A surface that mixes greasy side chains with exposed backbone asks a binder to cover the first while satisfying the hydrogen bonds of the second. The target here is a beta-lactamase-inhibitor-like, PepSY-like protein from Flavobacterium, possibly a single domain of it. Its site combines strand residues, largely hydrophobic, with two flanking loops. Every structure and binding effect described here is predicted by computation, not measured.

Target sequence: MMIYLCCSFLSAQTSMLQPSETIKAAFTKQYPKKNPYWTMEMGKNDSDIRFVAKFITNAKTQAYAVYDSDGNLKAYKESISSAKLPKNIQVYLNANYLEQPKPVSNTKSKSKAKIKAKVVNVPIKEAYSVVDDKNNKTYEVKAKKEGKNFNLVFDAEGNLIRTIQLAQK

Starting binder, a 70-residue helical miniprotein: NAEQLMSEITDVLKQAETPKAAESAIKVILKFKNFRKFVSELGDGDLDEKLNFFYYYFLFKWYIIKILQQ

Structure prediction before any mutation:
């Protein structure tokens, strides 16, 4: 029993909400020999449904190919380290969006330097480069500010162009 | 398997910001071959009536998700 649970990293799960054969064929043509995990996702409009193929590139990075319901590739998204973000984005995030650690009850008044060090060392863990179907490049970063989660969108020059507050509990 | 299917449906519903978005997602979900096969195997009865039950079931689930997220 317990040995079989360890195999979760060895088994490839097939998604149950599979897109049309048209969409699968478009993916296979563009990314041959890749085994995607499909998700159905909501687009920006109420009736805008997207199908996202999650897969691993030859460079071992996580990638996402985003299709509309007709099989058109609308975006290609790839996980990147925050160190690969343009430097002005990194400066902006460090100044405005790094999570402030909450005081530890036993160290509130004695540990201001310790708290500051923790803030400086909190990395941005979810950054992406995105290319849309018009070949526009953007960067997307998930960041936390004042206990709220945001998706930040920067253009290719590193200017913030959108801030989307993500759902809260 | 049914658990994975329901989990994937729940993940889609969580993304819907409005009742209209949730209804759009549910209508697409009810057309998936895997979901329709699952529903057809749930006892005897008219497939359309069972699908109508799941439409309102998923819409209700969406409202519960939004209450818990506030």
């Amino acid at each position: 029993m317990m040995i079989y649970l360890c195999c979760s990293f060895l088994s490839a799960q097939t998604s149950m909400l599979q897109p049309s054969e048209t969409i699968k064929a478009a993916f296979t043509k563009q990314y041959p020999k890749k085994n995607p995990y499909w998700t159905m996702e909501m687009g920006k409009n109420d009736s805008d449904i997207r199908f996202v193929a999650k897969f691993i590139t030859n460079a071992k990075t996580q990638a996402y190919a985003v299709y509309d319901s007709d099989g058109n590739l609308k975006a290609y998204k790839e996980s990147i380290s925050s160190a690969k973000l343009p430097k002005n984005i990194q400066v902006y995030l460090n100044a405005n969006y790094l999570e402030q650690p909450k005081p530890v009850s036993n160290t509130k008044s004695k540990s201001k330097a310790k708290i500051k060090a923790k803030v400086v060392n909190v990395p941005i863990k979810e950054a992406y480069s995105v290319v849309d179907d018009k070949n526009n490049k953007t960067y997307e970063v998930k960041a936390k500010k004042e206990g709220k989660n945001f998706n930040l969108v920067f253009d290719a020059e590193g200017n913030l162009i959108r801030t989307i507050q993500l759902a809260q509990k | 398997n049914a658990e994975q299917l329901m989990s994937e449906i729940t993940d889609v519903l969580k993304q819907a910001e409005t009742p209209k978005a949730a209804e759009s997602a549910i209508k697409v979900i009810l057309k998936f071959k895997n979901f329709r096969k699952f529903v057809s195997e749930l006892g005897d009865g008219d497939l359309d009536e069972k699908l109508n039950f799941f439409y309102y079931y998923f819409l209700f689930k969406w409202y519960i998700i939004k209450i818990l997220q506030q």

Each step mutates the template, the best design so far, and is judged against it.

The first step combines Q15K, F32L and N34Y. In the binder, Q15 of helix 1 hydrogen-bonds to the backbone of target M42, loop residue F32 lies against target L17, Q18, M40 and F51, and N34 of helix 3 bonds to the target's M16 backbone. The result is a large predicted loss. No reliable pose emerges, and the blame cannot be divided.

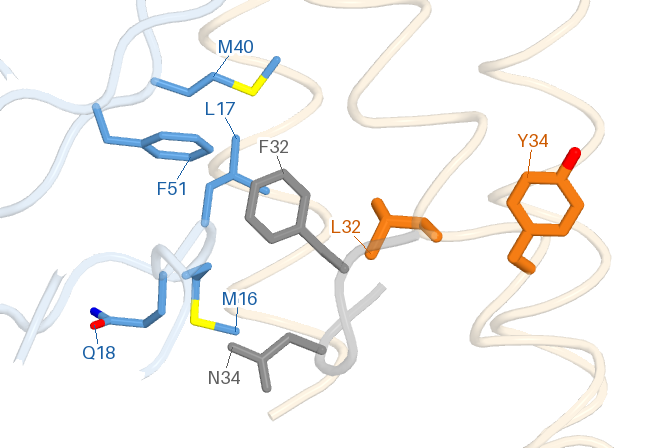
F32L and N34Y near target M16, L17 and M40, overlaid on the earlier pose, with old side chains gray, new ones orange and target residues blue. These views use one predicted model apiece and draw its polar contacts as dashes; some don't hold up in repeat predictions, and the text doesn't count them.

Q4E, E8L and I9M all alter helix 1. Q4 bonds to the backbone of target T14, E8 to that of M16 and L17 and also to Y37, and I9 touches L17. Predicted binding is sharply reduced, with no dependable placement. Leucine cannot reproduce E8's hydrogen bonds, which may contribute.

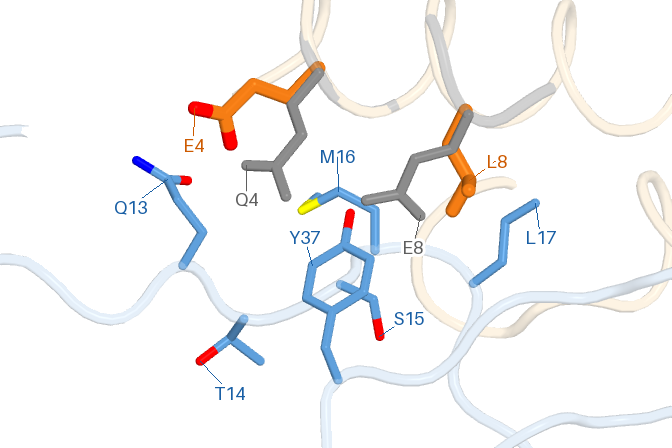
E8L and Q4E beside target T14 through L17, overlaid on the earlier pose.

L68A shortens a helix 4 residue with no stable target contact. The variant underperforms badly in silico and cannot be placed with confidence. Contacts do not explain this; perhaps the leucine supports the binder's fold.

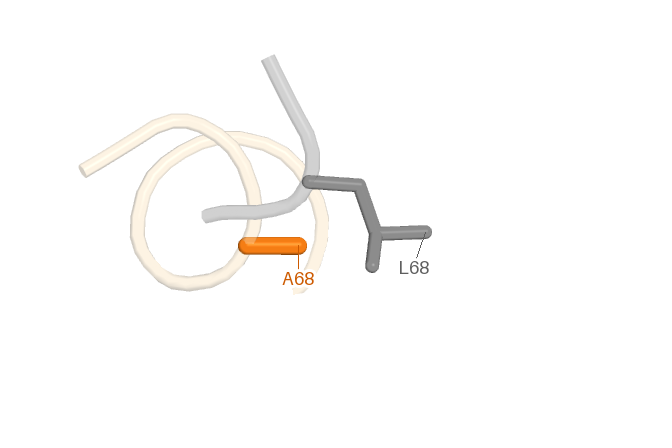
L68A, with no target residue close enough to draw.

S24N changes a helix 2 serine that rests on target S47. Predicted binding is improved, and the variant becomes the template. N24 hydrogen-bonds to the backbone of target D46, and binder V28 now reaches target I49. The longer amide probably spans a gap that serine cannot.

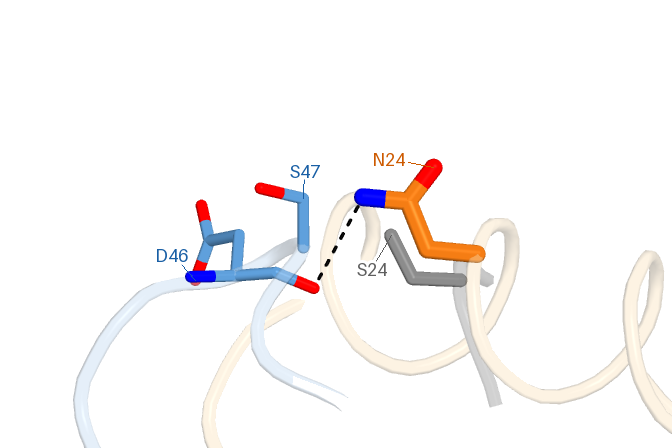
S24N with target D46 and S47.

Next come V12I, A21F and Q69R. V12 sits on target M40 and M42, A21 meets D46, and Q69 makes no lasting target contact. The set is predicted to be very damaging, leaving the pose uncertain. Crowding by the larger residues at 12 and 21 is one possibility.

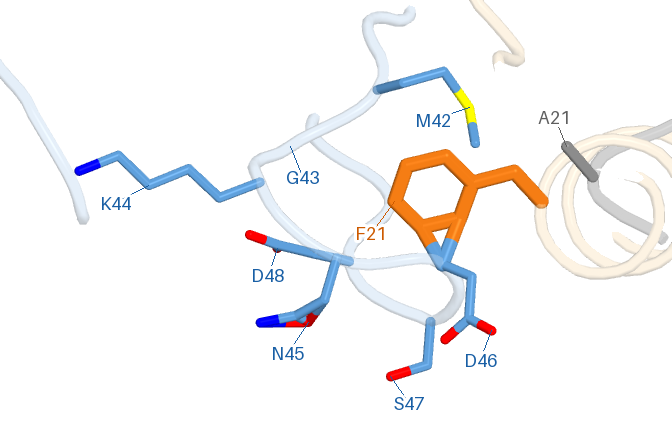
A21F beside target M42 through D48.

E8L, Q15E and A21L replace the residues that bond to the target's M16, L17 and M42 backbone, along with the alanine against D46. A steep predicted loss follows, without a trustworthy complex. Besides removing E8's bonds, the set puts an acid near target E41, where it may be repelled.

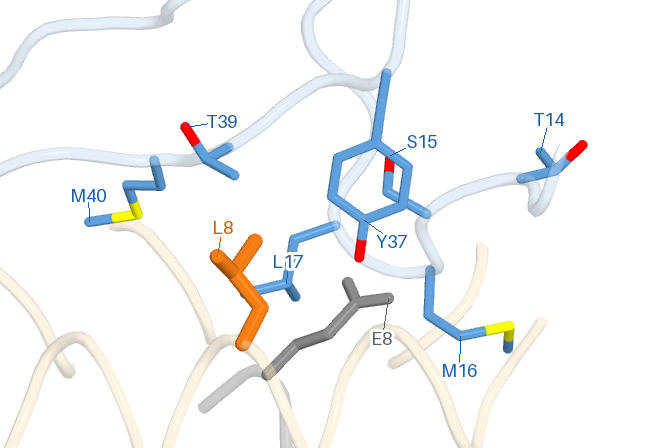
E8L near target M16, L17 and Y37, overlaid on the earlier pose.

T18N, N24R and L68Q change the loop threonine and the asparagine that each hydrogen-bond to target D46, plus the leucine away from the interface. This variant falls far behind in silico and finds no settled pose. Either the disturbed D46 contacts or the loss of L68, costly on its own earlier, could be responsible.

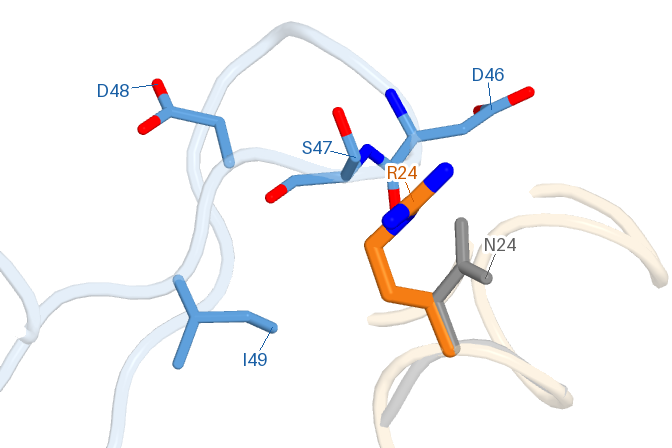
N24R near target D46 through I49, overlaid on the earlier pose.

In N1H, Q15R and I29V, the outgoing N1 only grazes target M16, Q15 engages E41 and M42, and I29 of helix 2 covers M40. Predicted binding drops heavily, and the placement is unreliable. Arginine might be expected to suit target E41, but any such attraction fails to rescue this combination.

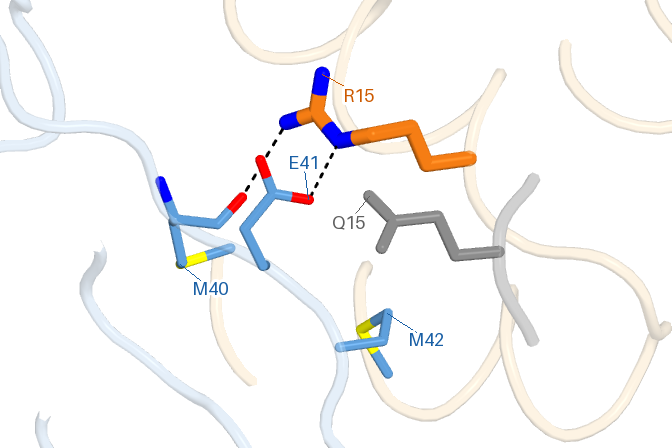
Q15R with target M40, E41 and M42.

E8R, A21G and A25I alter the glutamate on the target's S15 to L17 loop and the helix 2 alanines against D46 and M42. The predicted loss is large, with no convincing pose. Arginine donates hydrogen bonds where glutamate accepts them, and glycine may loosen the helix, though neither effect is isolated.

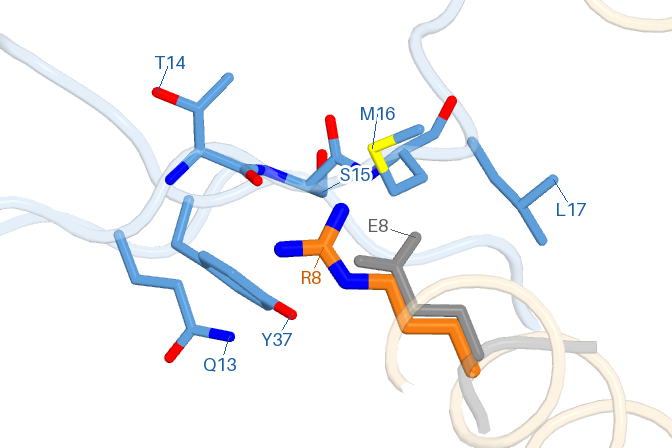
E8R near target S15, M16 and L17, overlaid on the earlier pose.

Q4D, V12F and Q70D follow. Q4 contacts target T14 and M16, V12 lies on M40 and M42, and the terminal Q70 has no regular partner. The variant strongly underperforms in silico, and its position is unresolved. Aspartate may be too short to reach T14, or phenylalanine too bulky for the methionines.

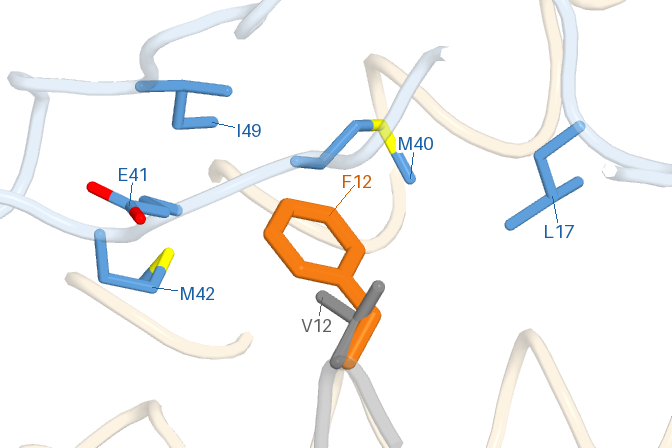
V12F near target L17, M40, M42 and I49.

K20L, A21G and I29A edit helix 2, where K20 and A21 lean on target D46 and I29 on M40. Predicted binding is greatly reduced, and no firm pose appears. The set removes a positive charge near an acid and strips hydrophobic cover from M40, both plausible costs.

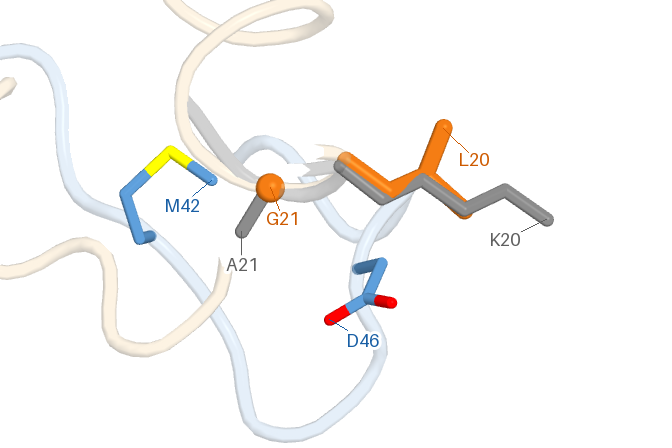
A21G and K20L with target M42 and D46, overlaid on the earlier pose.

A25L enlarges the alanine facing target M42. The outcome is a predicted loss, and the template stays. L25 adds contact with target I49 and binder Q15 gains a bond to the M40 backbone, while binder F32 loses touch with Q18. Leucine evidently fits, but it may shift its neighbors unfavorably in this setting.

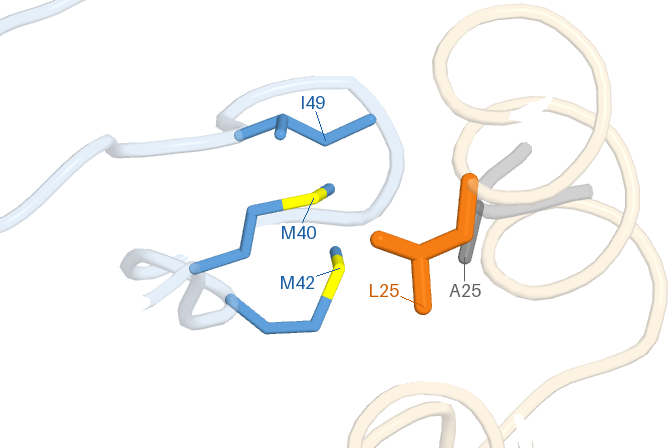
A25L with target M40, M42 and I49.

N24V replaces the asparagine bonded to the target's D46 backbone. It is predicted to be tolerated, with binding essentially unchanged, so N24 is kept. V24 rests on target S47 and I49, while binder V28 loses I49. Nonpolar packing seems to compensate for the missing hydrogen bond.

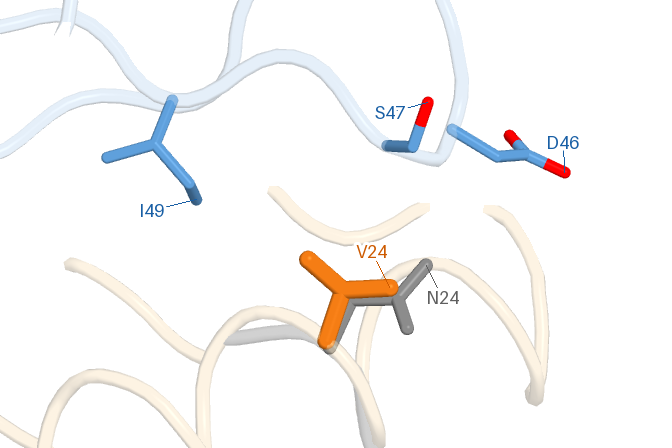
N24V with target D46, S47 and I49.

Q4E, N24L and A25F change the binder's partners for target T14, D46 and M42, respectively. Together they are predicted to be severely damaging, and the complex is poorly defined. Since valine is accepted at 24, losing that hydrogen bond is an unlikely sole cause; excess bulk or the new charge at 4 may matter.

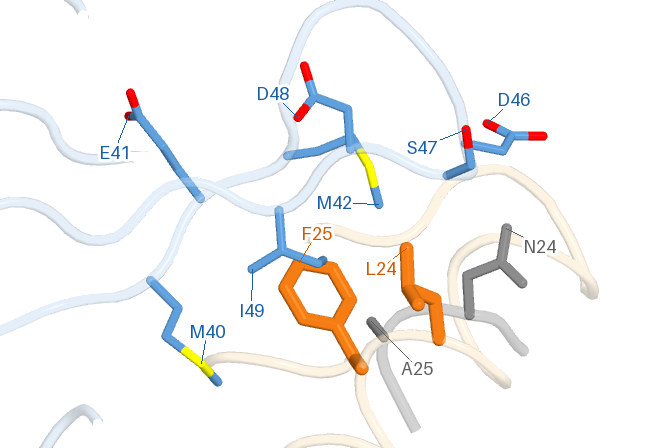
N24L and A25F near target M40, M42, D46 and I49.

E8W puts a large aromatic in place of the glutamate bonded to the target's M16 and L17 backbone. This single mutation brings a large predicted loss and no credible pose. The carboxylate probably anchors the loop by accepting bonds from its backbone amides, which fits the poor showing of the leucine and arginine variants too.

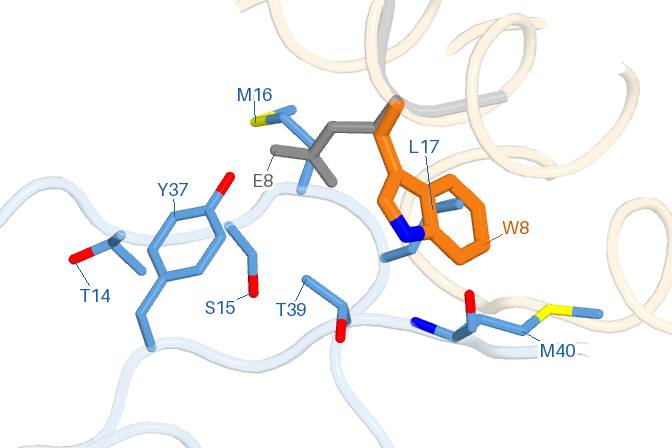
E8W near target M16, L17 and Y37, overlaid on the earlier pose.

A25L, F32N and Y57F alter the alanine on target M42, the phenylalanine on L17, Q18, M40 and F51, and a helix 4 tyrosine with no persistent target contact. The variant outperforms the template by a wide margin in silico and replaces it. L25 now spans target M40, M42 and I49. N32 gives up M40 and F51, keeps L17 and hydrogen-bonds to the Q18 backbone. Binder V12 gains target E41, and F57 stays off the interface. Because A25L alone was unfavorable, the gain depends on at least one of its companions. Perhaps the smaller N32 lets leucine settle onto M40, but a contribution from F57 through the fold cannot be excluded.

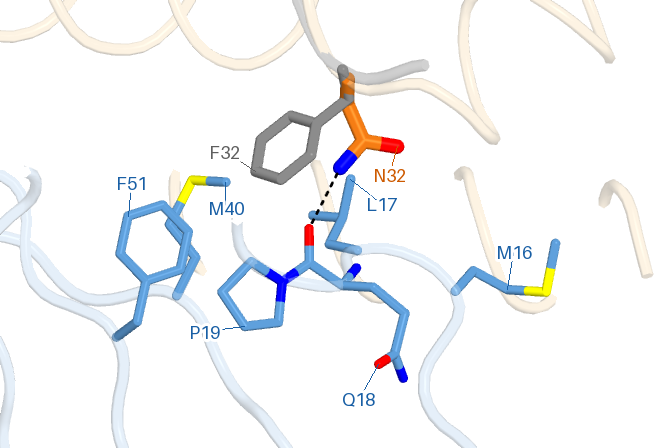
F32N near target L17, Q18, M40 and F51.

This variant, carrying S24N, A25L, F32N and Y57F, is the best overall. Its predicted binding is far better than that of the starting design, and its interface is modelled with confidence.

Final binder: NAEQLMSEITDVLKQAETPKAAENLIKVILKNKNFRKFVSELGDGDLDEKLNFFYYFFLFKWYIIKILQQ

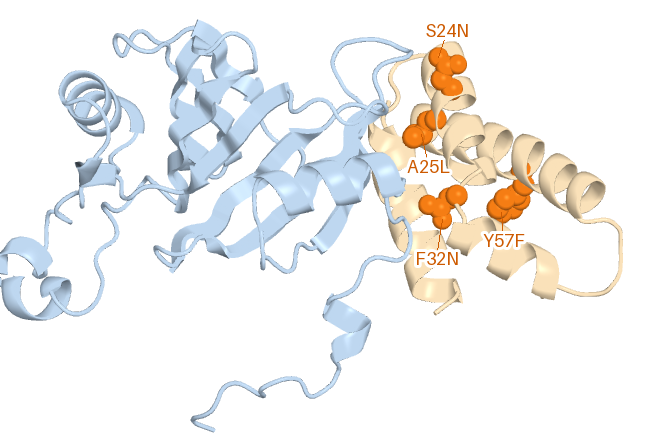
The final complex, target pale blue and binder pale orange, with side chains changed from the start as orange spheres.

For this target, the predictions favor a hydrophobic center bordered by polar residues that bond to backbone. In the center, binder V12, L25, V28 and I29 cover target M40, M42 and I49 with aliphatic side chains, while L5 and I9 cover L17. Leucine at 25 is favored only in company with N32 and F57.

At the border, binder Q4, E8, N34 and N32 bond to the target's T14 to Q18 loop, with the clearest evidence for glutamate at 8. Binder Q15 bonds to the target's M42 backbone. T18, K20, A21 and N24 meet the loop at target D46, where position 24 takes asparagine or valine about equally well.

The predictions argue against tryptophan at 8 and against trimming L68, despite its distance from the target. Aromatics at 12, 21 or 25, charges at 4 or 15, glycine at 21 and smaller residues at 29 appear only in unfavorable combinations, so they call for caution, although their individual effects remain unknown.